The target is a Clp ATPase C-terminal domain-containing protein from Pseudomonadota.

Target sequence: MGRDEFVRILNEPENALTKQYTALLQTEDIELVFEPEAIEEMARIAVEVNERTEEIGARRLHTVMERVLDELSFDASERVDGRFIVTAEYVRKQLLDIAEDQDLSRFIL

Starting minibinder: SEKEVKDLIDLLYNRLSKLAKGLSKAAREALENFKKIGDEMFEAVKKIEDPKEKDEAKDMLIANLILRAIMLAIAFKILKKKNQ

A model of the two together, with the target as the first chain:
């Protein structure tokens, strides 16, 4: 992969990513919608997790990401009009305390 | 360090692979594409000579990997719920 292709991928708009995953679920006849505010919230959380990783070390990044991925849940309450809607509220409920917890290092020792 | 990024890609791939278990071929192809792009971007970061630029690209890559992993995990968990 060349430098130009790397920069293009990093600058890929978040809407292009959501289209990719929306299309995936469409193959199973599921309508998935990401609210713009949810996309922004997920991006903030990704940055925050990365910043905490620099403070707490790479081994702890693995533990944080395992927790983030394990604690994600999606239930019927996120479904509206027969669609699955990812809202900013959902993202905050699921992920915010993990991203903001400055004491995550305690769970690694 | 550069080993930390590779370990993150492998960890995310392994966790997402568990979520993709039993899902369609399209879902597993999305997972393989996640890994492929992550590995290719990491190789590009390793080739950056200026240490400051390399560190900045590494931070951007890590944040991007986390974002992509979260979005893919949400998609996989929805697909798993449908199949239950």
């Amino acid at each position: 992969m060349g430098r130009d292709e790397f920069v293009r991928i990093l600058n890929e708009p978040e809407n292009a990513l959501t289209k990719q995953y929306t299309a995936l679920l469409q193959t199973e006849d599921i309508e998935l919608v990401f609210e713009p505010e949810a996309i922004e919230e997920m991006a903030r959380i990704a940055v925050e997790v990365n910043e905490r990783t620099e403070e707490i070390g790479a081994r702890r990044l693995h533990t944080v990401m395992e927790r983030v991925l394990d604690e994600l849940s999606f239930d019927a309450s996120e479904r509206v009009d027969g669609r699955f809607i990812v809202t900013a509220e959902y993202v905050r409920k699921q992920l915010l305390d993990i991203a903001e917890d400055q004491d995550l290092s305690r769970f690694i020792l | 360090s550069e080993k930390e990024v590779k370990d993150l890609i492998d960890l995310l791939y392994n966790r997402l692979s568990k979520l993709a278990k039993g899902l369609s071929k399209a879902a597993r192809e999305a997972l393989e594409n996640f890994k492929k792009i992550g590995d290719e971007m990491f190789e590009a970061v390793k080739k950056i000579e200026d240490p400051k630029e390399k560190d900045e690209a590494k931070d951007m890559l890590i944040a991007n990997l986390i974002l992509r992993a979260i979005m893919l995990a949400i998609a996989f968990k929805i697909l798993k719920k449908k199949n239950q």

All structures and binding outcomes here were predicted by computer, and none came from an experiment.

The first trial made I62→T in the binder's third helix, where the isoleucine lay against target N50. The mutation gave an improved predicted affinity. Threonine kept that contact, and a small polar side chain may have suited the neighboring amide better. This variant became the template, the best design so far and the basis for further mutations.

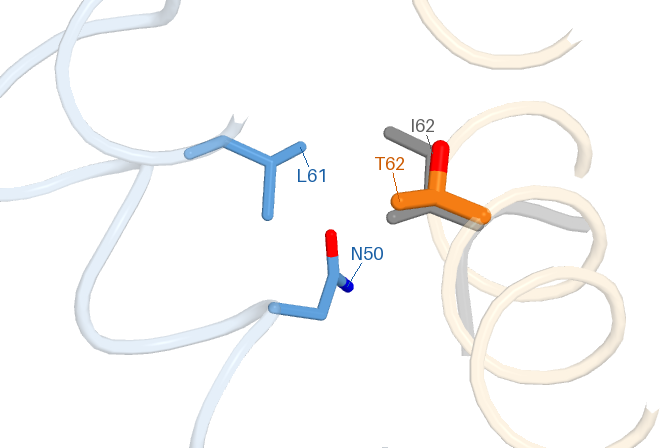
I62→T beside target N50 and L61, with the old side chain gray, the new one orange and target residues blue. In every panel, a dashed line is a polar contact in that particular model; the description keeps to bonds found in a majority of the models.

Trial 2 made M41→L in the second helix, where methionine touched target M1, F6, I9 and L10. This was predicted to make no difference to binding. The shorter leucine reached only I9 and L10, apparently enough of this hydrophobic patch. The template kept M41.

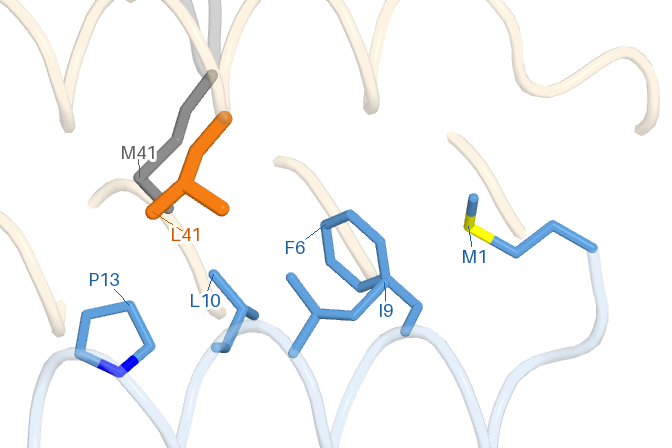
M41→L with target M1, F6, I9 and L10.

Trial 3 made I74→W in the third helix, replacing a residue that rested on target F74. The predicted verdict was an impaired binder. Tryptophan reached target L72, F74, V91 and Q94 and hydrogen-bonded to the S73 backbone, but binder I70 lost target M42. The bulky ring may have disturbed the surrounding fit, and it was dropped.

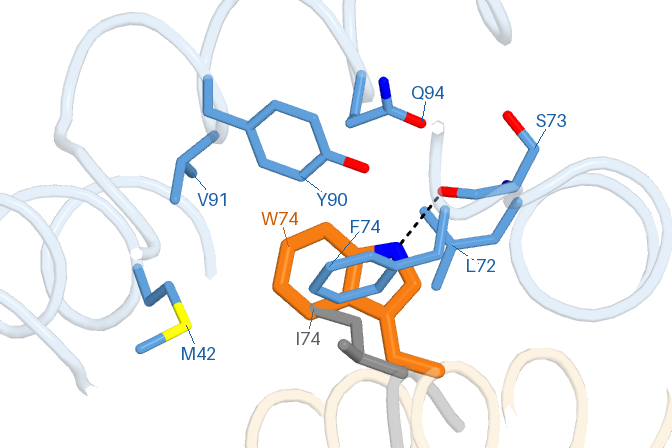
I74→W with target M42, L72, S73, F74, V91 and Q94.

Trial 4 made S24→E in a binder loop that only grazed target E28. Modelled binding came out about equal to the template's. The glutamate sat near E28, like charge beside like, perhaps tolerated because a loop side chain can turn toward solvent. S24 stayed.

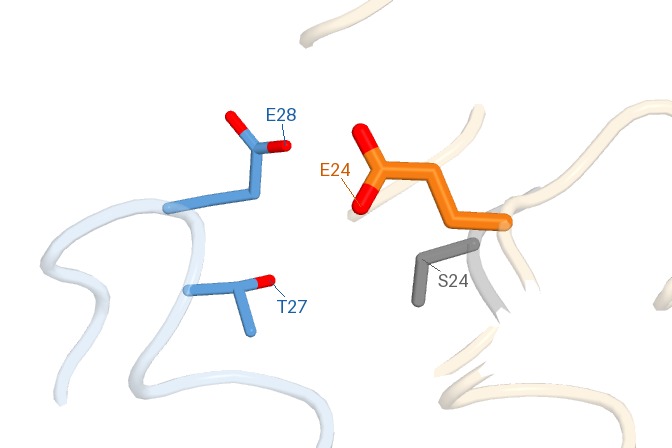
S24→E with target T27 and E28.

Trial 5 paired L11→F in the first helix with A44→I in the second. The leucine had touched target H62 and E66, and the alanine target F6. Together the mutations improved the computed affinity. F11 lay against H62, I44 covered target M1 as well as F6, and binder R15 gained a salt bridge to E66. Either larger side chain could have helped by burying more surface, and both entered the template.

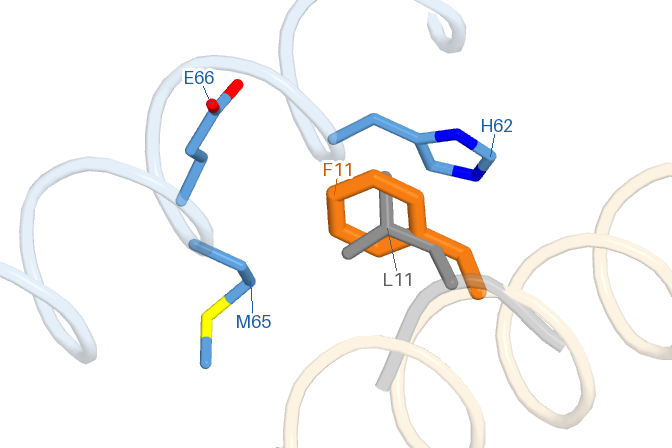
L11→F with target H62, M65 and E66.

Trial 6 combined E53→P, N64→V and M71→W in the third helix. E53 had brushed target R3, N64 had touched target L10, and M71 had nestled among target L17, T18, Y21, F34 and M42. The set was predicted to impair binding severely, and was discarded. The complex could not be modelled reliably, so there were no new contacts to read. Proline might have distorted the helix or tryptophan overfilled the pocket, but the causes could not be separated.

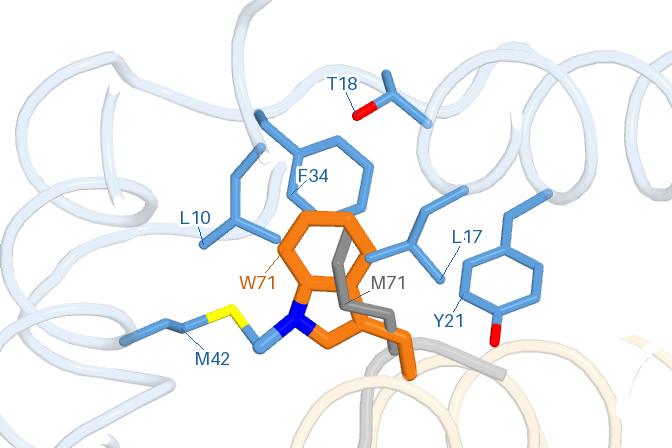
M71→W with target L17, T18, Y21, F34 and M42.

Trial 7 made R15→K, E56→M and A57→S. On the target, R15 had formed salt bridges with E66 and D70, E56 had paired with R3, and A57 had touched F6. The prediction was for an equivalent binder. K15 kept only the E66 bridge, M56 found no lasting partner, and S57 stayed on F6. Binder E53 took over R3 and binder K82 paired with target E28, possibly offsetting the losses. The template was unchanged.

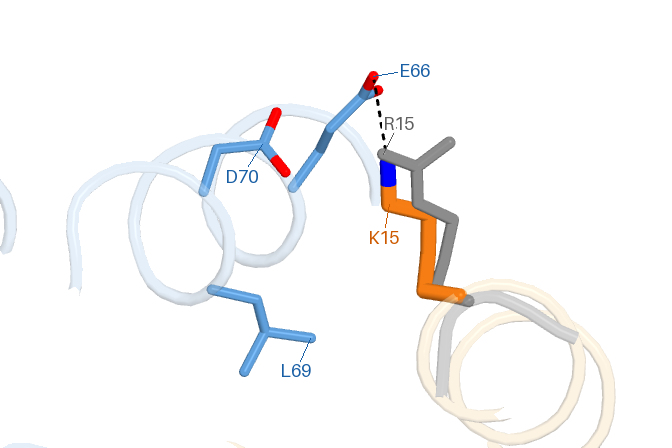
R15→K with target E66, L69 and D70.

Trial 8 made A26→Y and I74→K. The alanine, in the second helix, had skimmed target L24 and T27, while the isoleucine sat against target L72, F74 and V86. Predicted binding came out far weaker than the template's. Y26 touched T27, and K74 traded its hydrophobic contacts for a salt bridge to target E78 and hydrogen bonds to Q94 and the S73 backbone. Lost nonpolar packing was a plausible cause, though the tyrosine may have contributed. Neither was kept.

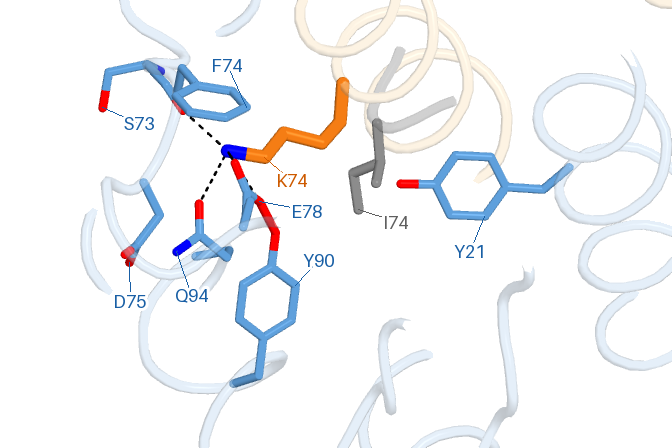
I74→K with target S73, F74, E78 and Q94.

Trial 9 made L72→A in the binder's third helix, where the leucine leaned on target Y21. The expected affinity improved. Alanine still touched Y21, while binder F76 regained target L24 and binder E53 paired with target R3. Removing bulk may have let the helix settle better against the tyrosine. A72 joined the template.

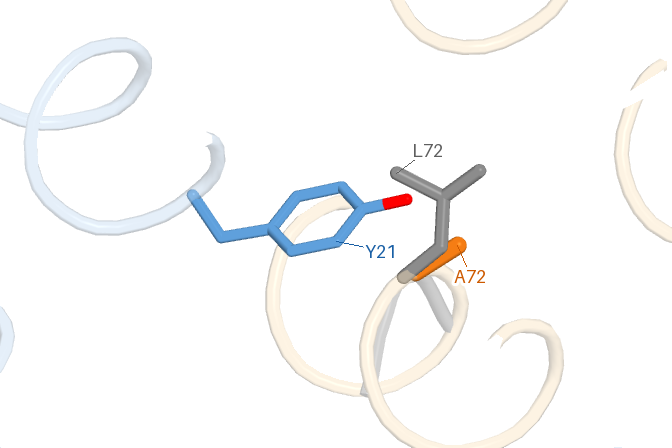
L72→A with target Y21.

Trial 10 combined R15→K, I44→E and A63→T. On the target, R15 had paired with E66 and D70, I44 had touched G2 and F6, and A63 had touched V47. The combination was predicted to improve binding. K15 held E66, E44 lay along M1, G2 and F6, and T63 added a contact with A46 and a hydrogen bond to N50. That bond offered an attractive explanation, but no variant isolated it. All three mutations were carried forward.

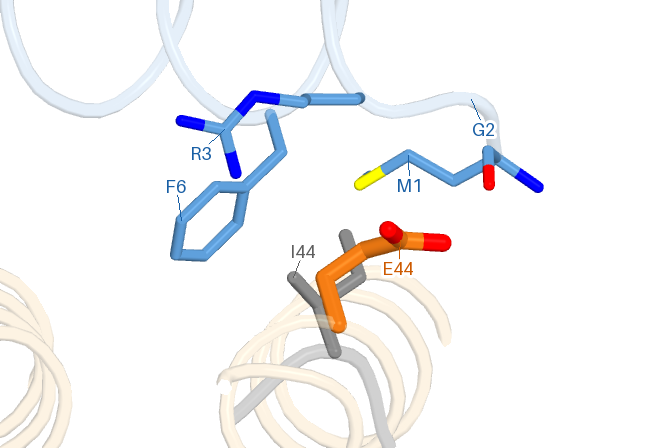
I44→E with target M1, G2, R3 and F6.

Trial 11 made L8→F in the first helix, where leucine met target L61. The variant was predicted to be an equivalent binder. The ring spread over target L61, H62 and M65, while binder D59 lost a hydrogen bond to target N50, so gain and loss may have cancelled. L8 was retained.

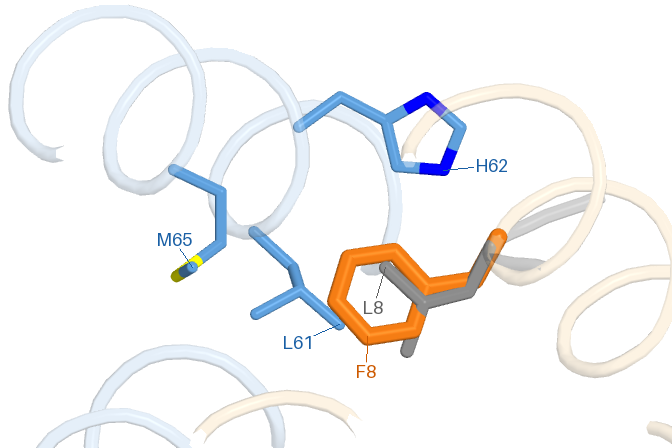
L8→F with target L61, H62 and M65.

Trial 12 made S24→H, A27→V and R68→Q. S24 and R68 had only fringe contact with target E28 and Y21, respectively, and A27 touched target L24. Computed binding came out weaker than the template's. H24 remained marginal, V27 stayed on L24, and Q68 met target L17. Binder D59 lost a hydrogen bond to target N50 and binder F76 left L24, though other contacts formed. The contacts singled out no culprit, and the set was dropped.

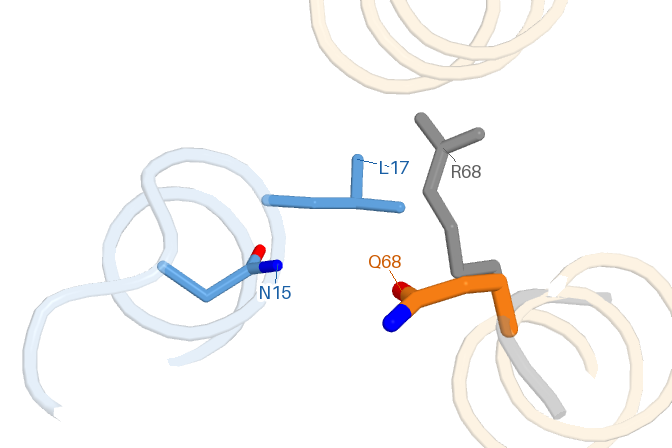
R68→Q with target N15 and L17.

Trial 13 made A57→M and N64→Y, whose original residues touched target F6 and L10, respectively. Predicted affinity was conserved. M57 stayed on F6, Y64 stretched across target I9, L10 and L17, and binder R68 hydrogen-bonded to target Q20. There seemed to be room for larger side chains but little reward, and the template stood.

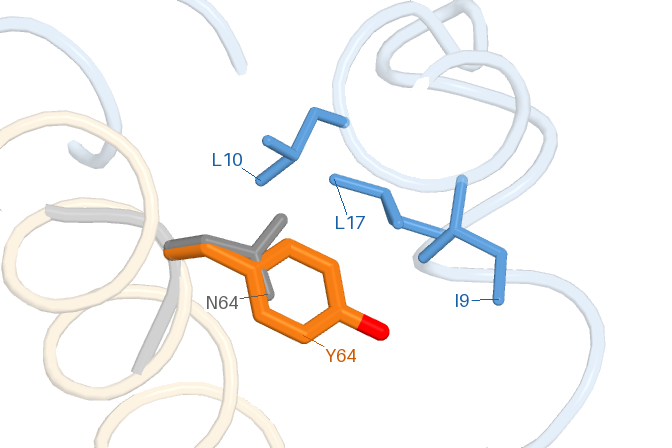
N64→Y with target I9, L10 and L17.

Trial 14 made L19→I at a first-helix position with no consistent target contact. It left predicted binding essentially unchanged. Isoleucine just reached target L69, presumably too lightly to matter, and was not adopted.

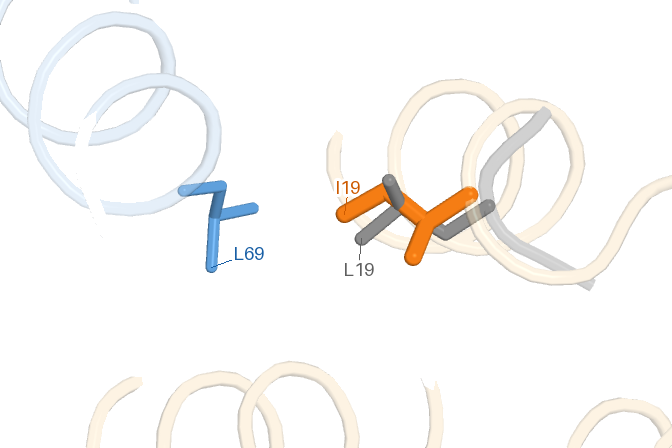
L19→I with target L69.

Trial 15 combined M60→Q, M71→E and I74→F. On the target, M60 had touched L10, M71 had contacted L17, T18, Y21 and M42, and I74 had met F34, L72 and V86. The predicted verdict was a greatly impaired binder. Q60 kept L10, E71 held only Y21, and the new phenylalanine shifted to M42, L72 and Y90. A carboxylate in a largely hydrophobic pocket was likely costly, and the ring at 74 may have fitted poorly, but neither was tested alone. All were discarded.

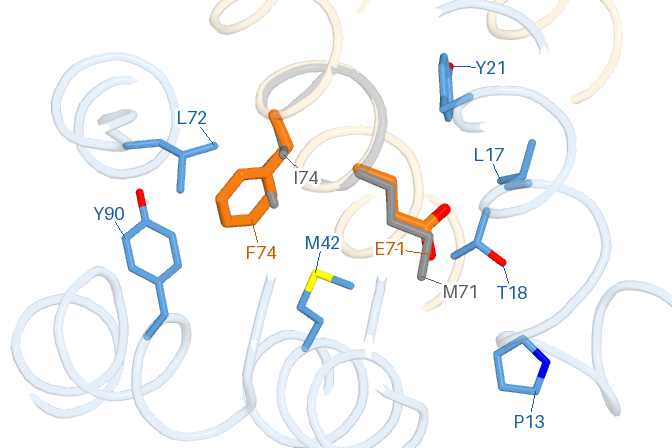
I74→F and M71→E with target L17, T18, Y21, M42, L72 and Y90.

Trial 16 made N64→Y alone, replacing the asparagine beside target L10. Modelled binding came out about equal to the template's. Tyrosine again covered target I9, L10 and L17, and binder L67 again lost target E14. The wider contact apparently brought no net benefit, so N64 stayed.

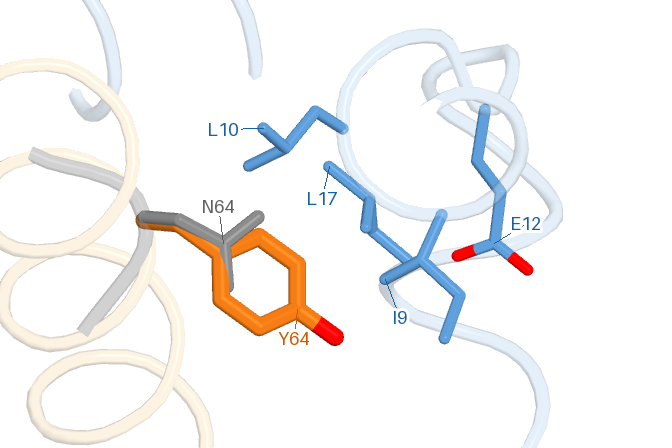
N64→Y with target I9, L10, E12 and L17.

The best design overall came from trial 10. It differed from the start by L11→F, R15→K, A44→E, I62→T, A63→T and L72→A, and was predicted to bind far better, with a confidently modelled interface.

Final minibinder: SEKEVKDLIDFLYNKLSKLAKGLSKAAREALENFKKIGDEMFEEVKKIEDPKEKDEAKDMLTTNLILRAIMAAIAFKILKKKNQ

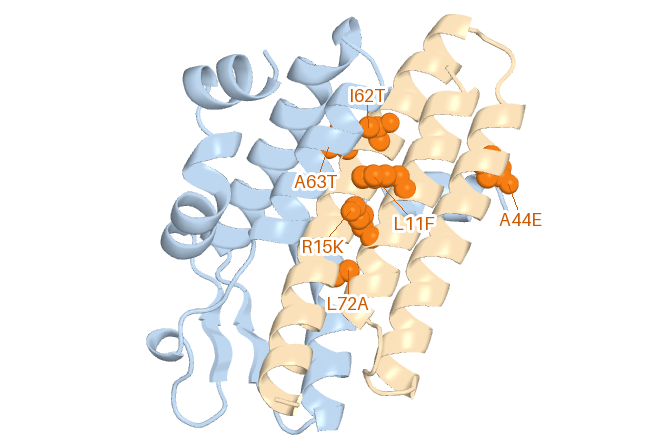
The final complex, with the target pale blue, the binder pale orange and side chains that differ from the start as orange spheres.

The predictions favored a binder whose third helix laid medium-sized hydrophobic side chains into the target: I66, L67, I70, M71, I74, I78 and L79. Of these, only 71 and 74 were varied. M71 suited the pocket around target L17, Y21 and M42, and I74 the patch around target L72 and V86. Every variant with an aromatic or charged residue at either position fared worse, although only I74→W was tested alone.

Beside that core, the predictions favored small residues: alanine at binder 72 against target Y21, and threonine at 62 near target N50. The best design also had T63 near N50, F11 against target H62, a positive charge at 15 facing target E66, and M41 and E44 over the target's N-terminal patch around F6, though their individual contributions remained uncertain. Larger rings at binder 8 and 64 added contact without predicted gain. The changes to avoid were extra bulk or charge at 71 and 74, even when they brought new hydrogen bonds or salt bridges.